# Mutating a minibinder against a RelE/ParE family toxin

The target was a type II toxin-antitoxin system RelE/ParE family toxin.

Target sequence: MVTSYEIALHKTAERELNDLEDTKADRLRDALRDVSRHEQPTQHDKVKQLEGQRGRFRVRVGDVRAICQLDKPRVLVLKVGNRKNVYDGIDNVGDRLQA

Starting binder sequence: DEYFYMSNAKSPEEAEEAARVYLEELRKAKAAGDKEGIRMYERRLSGVFYMIKYEKLSPEERAFFEEKKREFEALRAQ

Modelled complex:
């Protein structure tokens, strides 16, 4: 039986994910699956916790990042991008939690 | 804001188990009037079907998921 967090993609993050080159998108999806299967997702080796908000973390695969929020039993994926742009507007990414 | 759910199943076999388990749990939640359970298992089932690429499945796998999707739709209609 799969024990896991639910992976929830905000509609904007889902679009950003699907806009990636197919191989990069698939690698990020696999990383998100791996992270969500951990008992403690923020301790996964692809994860770095972000300052300023409890449970906010990023998942990194090569140049691709996903900004996530741990919201047990969900991992909310709030933003997807590369290292150059994923942190643009990050102070406001919490607005996407209102769903 | 709207969310799309993505299954964390890593194989068709894991996705099949997830569909079976989540449908059973959804039936239990509906029988019990457990509104939170209903919402949770509908989300999880949506995530399973969101990730299915039917053109890549064997005929047996496709038949399985088509039947489970019909069961899911019937439960949601209740």
């Amino acid at each position: 039986m799969v024990t896991s967090y639910e992976i929830a993609l905000h509609k904007t993050a889902e679009r950003e994910l699907n806009d990636l080159e197919d191989t990069k998108a698939d690698r990020l999806r696999d990383a998100l699956r791996d992270v969500s299967r951990h008992e403690q997702p923020t301790q996964h080796d692809k994860v770095k916790q972000l300052e300023g908000q409890r449970g906010r973390f990023r998942v990194r695969v090569g140049d691709v990042r996903a900004i996530c929020q741990l919201d047990k039993p969900r991992v909310l994926v709030l933003k997807v991008g590369n290292r150059k742009n994923v942190y643009d507007g990050i102070d406001n990414v919490g607005d996407r939690l209102q769903a | 804001d709207e969310y799309f759910y993505m299954s964390n199943a890593k194989s068709p076999e894991e996705a099949e188990e997830a569909a079976r388990v989540y449908l059973e749990e959804l039936r239990k939640a509906k029988a019990a009037g457990d509104k939170e359970g209903i919402r949770m298992y509908e989300r999880r089932l949506s995530g399973v079907f969101y990730m299915i690429k039917y053109e890549k499945l064997s005929p047996e796998e496709r038949a399985f998921f088509e039947e489970k999707k019909r069961e899911f739709e019937a439960l949601r209609a209740q």

All structures and binding effects described here were computed, and none was measured experimentally.

## Trial 1: E17Q

The predicted effect of E17Q was neutral, so the starting design remained the reference, the best design so far. Neither glutamate nor glutamine at this position in the binder's first helix held a steady contact with the target, which probably explains why the charge mattered little.

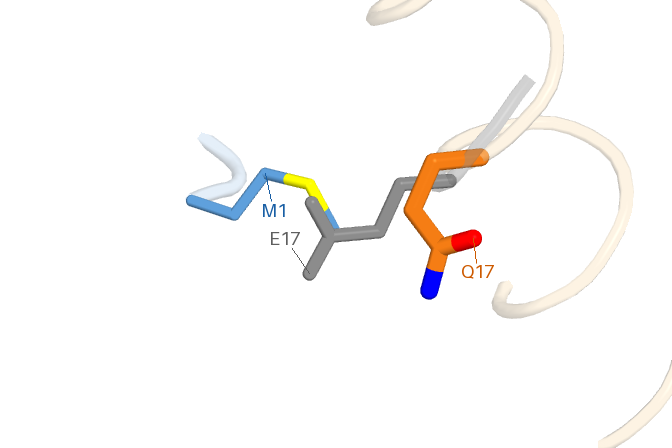
E17Q with target M1, showing the old side chain in gray, the new one in orange and the target in blue. Here and below, any dashes link polar atoms that lie close in one sampled model; the description keeps to bonds found in a majority of the models.

## Trial 2: N8V, A9T and K10D

Together, N8V, A9T and K10D were predicted to destabilize the complex greatly and were discarded. In this binder loop, N8 had hydrogen-bonded to target S4 and S36 and lain against R33 and R37. The backbone of binder A9 had bonded to target R33, and K10 had formed a salt bridge with target D34.

The variant could not be placed reliably. Valine cannot make asparagine's side-chain hydrogen bonds, and aspartate might repel target D34, but the blame could not be divided.

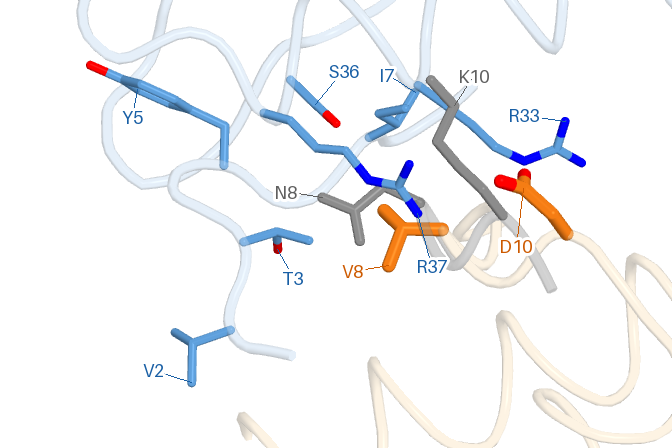
N8V and K10D, with target residues including R33, S36 and R37.

## Trial 3: K10Q

K10Q was predicted to stabilize the complex, and the variant became the reference. The loop lysine had paired with target D34 at the price of holding a positive charge beside target R37. Glutamine gave up the salt bridge, hydrogen-bonded to R37 and rested against both R33 and R37. Turning a repulsion into a hydrogen bond was the likely benefit.

Elsewhere, binder R43 gained a salt bridge to target E6, while binder K53 came near the similarly charged target R29.

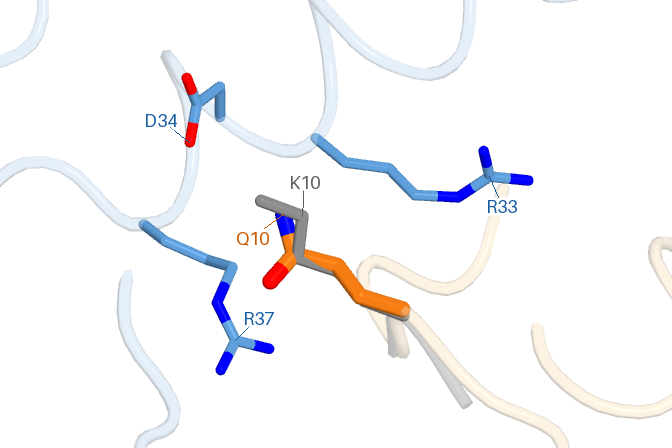
K10Q with target R33, D34 and R37.

## Trial 4: S7D

With S7D the design was less likely to bind, by the model, and serine was kept. The backbone of this loop residue had hydrogen-bonded to target R33. Aspartate only grazed that arginine, and binder Q10 lost its packing against it too. The charges looked complementary, but the substitution apparently disturbed how the loop sat.

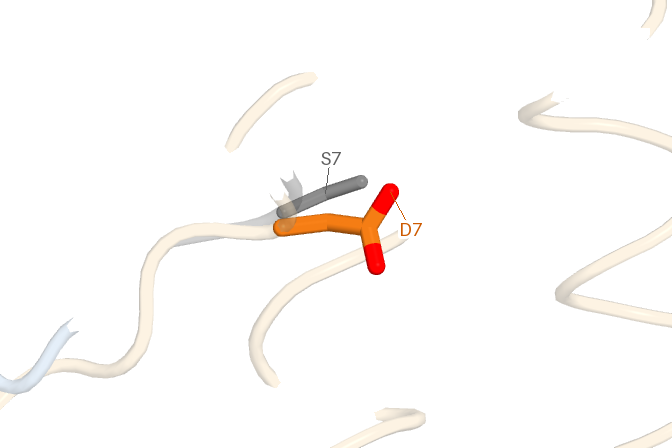
S7D, with no target residue near enough to be drawn.

## Trial 5: A15E, Y22R and Y50L

The predicted effect of A15E, Y22R and Y50L was strongly negative, and none was retained. In the binder's first helix, A15 had made no steady contact and Y22 had only brushed target T3. Y50, in the second helix, had leaned on target E14 and hydrogen-bonded to it.

No trustworthy pose emerged. Leucine lacks the hydroxyl for that bond, and the new charges might have upset the binder's own fold, but these possibilities were not separated.

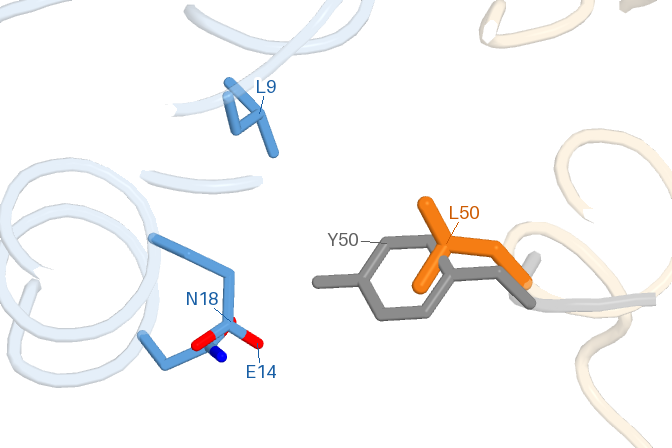
Y50L laid onto the earlier design's pose, with target L9, E14 and N18.

## Trial 6: Y3F

Y3F left predicted binding essentially unchanged, and the reference stood. On the binder's strand, tyrosine had packed against target A8, L9, H10 and L76 and hydrogen-bonded to the backbone of target R96. Phenylalanine preserved the packing without the bond, suggesting that the hydroxyl contributed little.

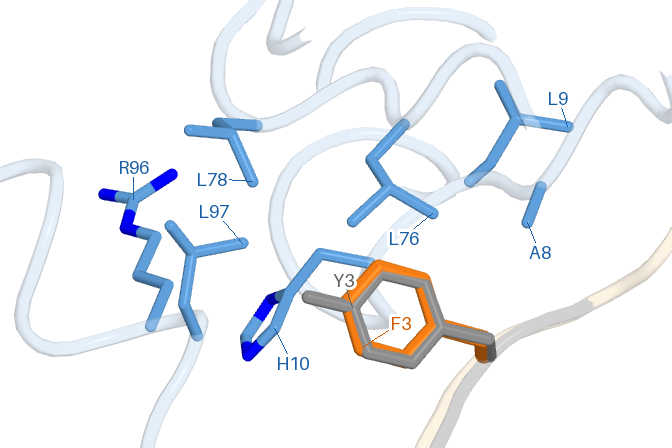
Y3F, with target residues including A8, L9, H10, L76 and R96.

## Trial 7: M6F

The M6F variant was expected to be a weaker binder and was set aside. Both residues made the strand's backbone hydrogen bond to target I7 and packed against I7 and L9. The ring, however, touched target L32 in place of R29, while binder M51 settled against R29. The contacts alone did not explain the loss, though a rigid ring may fit here less comfortably than flexible methionine.

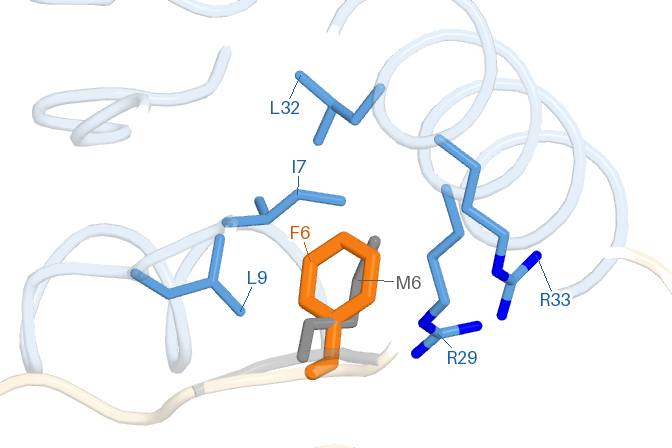
M6F with target I7, L9, R29, L32 and R33.

## Trial 8: M51A

M51A made the design more likely to bind, by the model, and joined K10Q in the reference. This second-helix methionine had only skimmed target R29 and R33, and alanine kept just a faint contact with R33. The gains appeared elsewhere, as binder M6 reached target L32 and binder Y50 reached target L9. Removing a bulky, poorly engaged side chain may have let those residues settle closer.

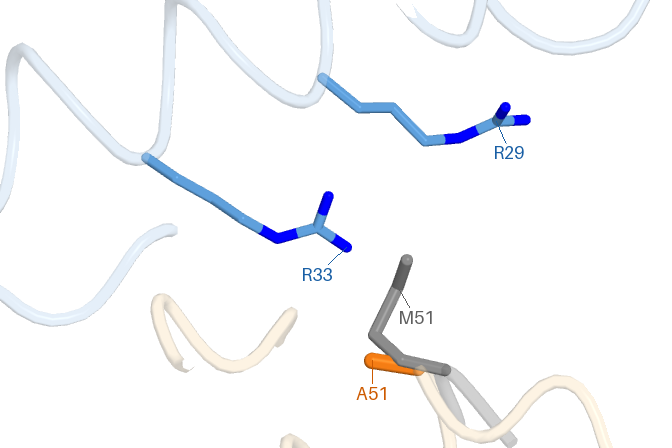
M51A with target R29 and R33.

## Trial 9: F4I, P12V and R76L

Combining F4I, P12V and R76L had a positive predicted effect, and all three were carried forward. On the strand, isoleucine kept phenylalanine's backbone bond to target L9 and its packing against target K11 and E14. Binder positions 12 and 76, in the first and third helices, had no steady target contact before or after. Binder D1 exchanged its contacts with target H10 and A99 for a backbone hydrogen bond to K11.

These contacts offered no clear explanation. Beta-branched isoleucine generally suits a strand, but its contribution was not isolated.

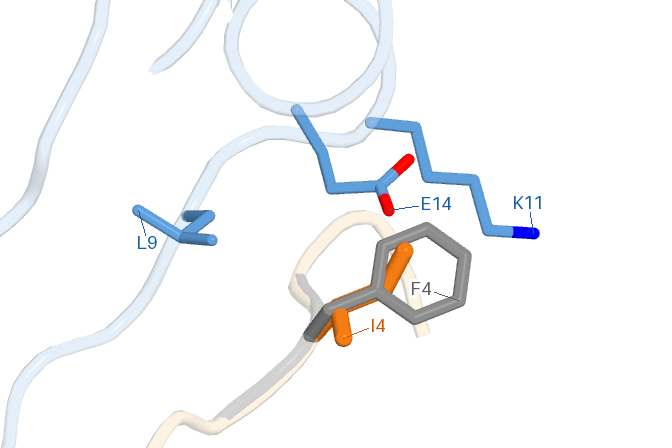
F4I with target L9, K11 and E14.

## Trial 10: I4M, Y5A and A9Y

A design carrying I4M, Y5A and A9Y was expected to be a much weaker binder and was dropped. On the strand, I4 had paired with target L9, while Y5 had covered target E6, A8 and R74 and hydrogen-bonded to R74. In the loop, A9 had lightly touched target R33 and R37.

Without a reliable pose, the cause remained uncertain. Alanine removed a broad aromatic surface, methionine lost the beta branching, and tyrosine may have crowded the loop.

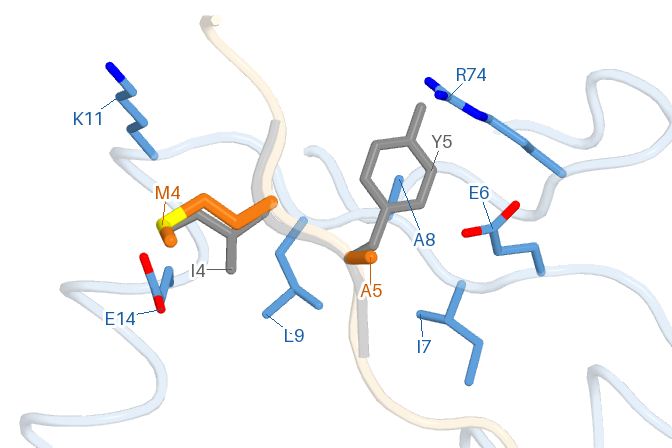
I4M and Y5A, with target residues including E6, A8, L9, K11 and R74.

## Trial 11: E2Y, Y3F and E14S

E2Y, Y3F and E14S were together predicted to destabilize the complex and were not kept. Near the binder's N-terminus, Y2 retained the backbone bond to target K11 and added packing against A99. F3 lost the bond to target R96 but reached L78.

In the first helix, E14S removed a salt bridge to target R37. Binder N8 also lost its backbone bond to R37, although Q10 regained packing against target R33. Since Y3F had been neutral earlier, the looser hold on R37 was a plausible but unproven cause.

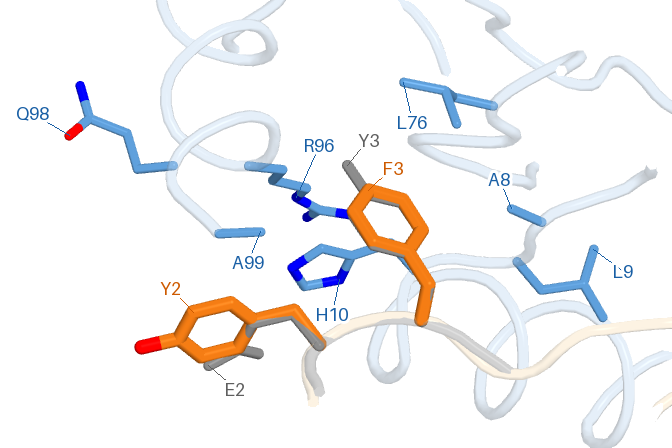
Y3F and E2Y, with target residues including H10, L76, R96 and A99.

## Trial 12: N8Y, Q10Y and M40H

By the model, N8Y, Q10Y and M40H left the design far less likely to bind, so the reference was retained. Binder N8 had hydrogen-bonded to target S36, R37 and the backbone of Y5, and Q10 to target D34 and R37. M40, in the second helix, had scarcely reached target E6.

The variant had no dependable pose. Two large rings probably could not reproduce the loop's compact polar network, though M40H may also have contributed.

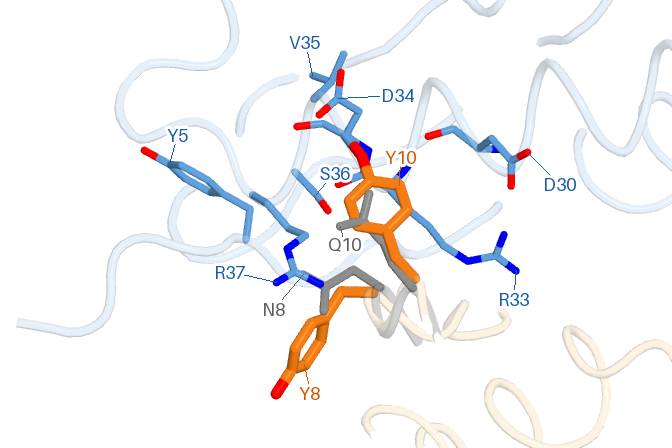
N8Y and Q10Y, with target residues including Y5, R33, D34, S36 and R37.

## Trial 13: E2V

E2V was predicted neither to stabilize nor to destabilize the complex and was not adopted. Valine kept the backbone hydrogen bond to target K11 and added packing against target H10 and A99. Extra side-chain contact at this loop position ahead of the strand seemed to be worth little.

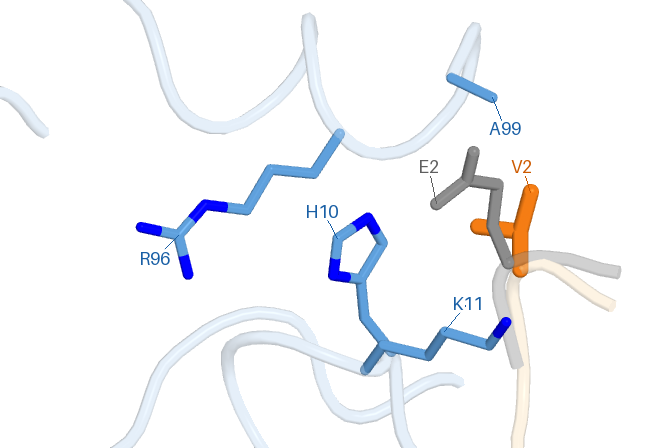
E2V with target H10, K11, R96 and A99.

## Trial 14: Y3N

The Y3N variant was about as likely to bind as the reference, by the model, and tyrosine stayed. Asparagine still touched target A8 and L9 but lost H10, L76 and R96. Binder D1 and E2 also lost their backbone bonds to target K11, and binder Y5 its packing against target E6. That these losses were tolerated suggested that this end of the strand bore little of the load.

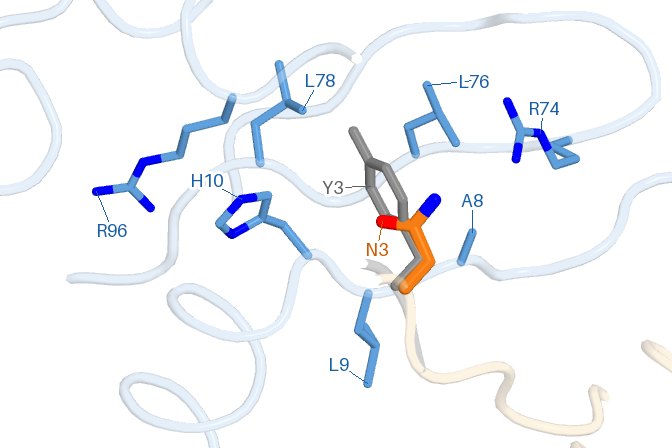
Y3N, with target residues including A8, L9, H10, L76 and R96.

## Trial 15: Y3F

Tried on the updated reference, Y3F again had a neutral predicted effect and was left out. The ring kept its packing, lost the bond to target R96 and reached target L78. Binder Q10 and R44 gained packing against target R33 and E6, respectively, while D1 lost its bond to target K11. Once more, the hydroxyl appeared dispensable.

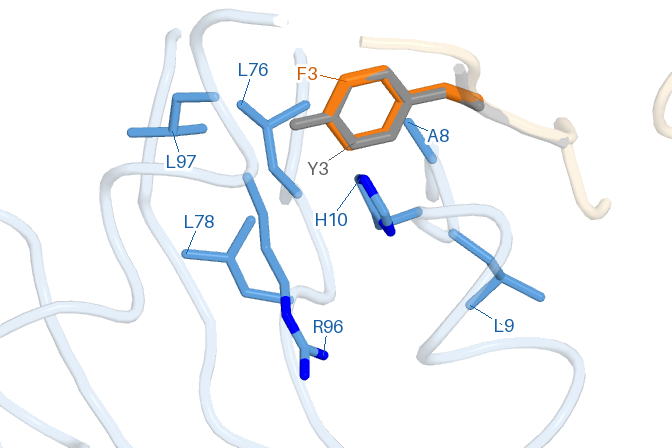
Y3F, with target residues including A8, H10, L76, L78 and R96.

## Trial 16: M6E

M6E was predicted to destabilize the complex severely and was rejected. Glutamate preserved the strand's backbone bond to target I7, still lay against R29 and formed salt bridges with R29 and R33. It lost methionine's packing against target I7 and L9, however. The ion pairs presumably could not repay that loss and the cost of stripping water from a carboxylate beside nonpolar residues.

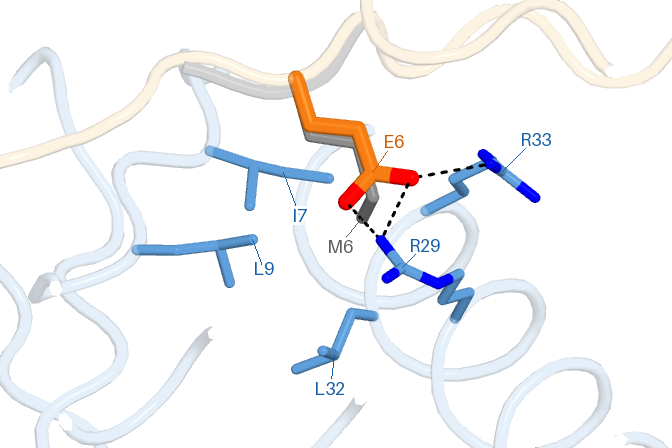
M6E with target I7, L9, R29, L32 and R33.

## The final design: F4I, K10Q, P12V, M51A and R76L

The best design came from trial 9. It was expected to be a much stronger binder than the starting design, and its interface was modelled with confidence.

Final binder sequence: DEYIYMSNAQSVEEAEEAARVYLEELRKAKAAGDKEGIRMYERRLSGVFYAIKYEKLSPEERAFFEEKKREFEALLAQ

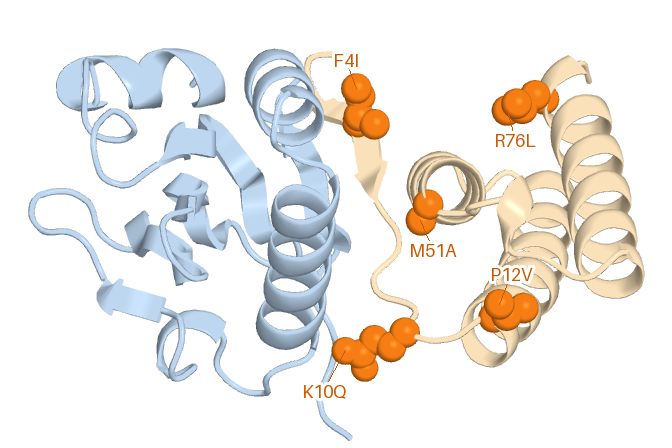
The whole final complex, with the target in pale blue, the binder in pale orange and the side chains that differ from the start as orange spheres.

## What this target wants from a binder

The predictions favored a binder strand whose backbone paired with target I7 and L9. Position 6 did best with flexible, nonpolar methionine, ahead of an aromatic ring and far ahead of an acid. Binder I4, Y5 and Y50 supplied further packing, although each was changed only in combination. Positions 2 and 3 were tolerant, and position 51 preferred alanine to methionine.

Against target R33, D34, S36 and R37, the predictions favored an uncharged polar loop built on S7, N8 and Q10. Salt bridges completed the interface, joining binder E14 to target R37, binder R43 and R44 to target E6, and binder K53 to target D26.

The modelled results argued against acids at positions 6 and 7 despite the nearby arginines, against lysine at position 10 and, less certainly, against bulky aromatics in the loop.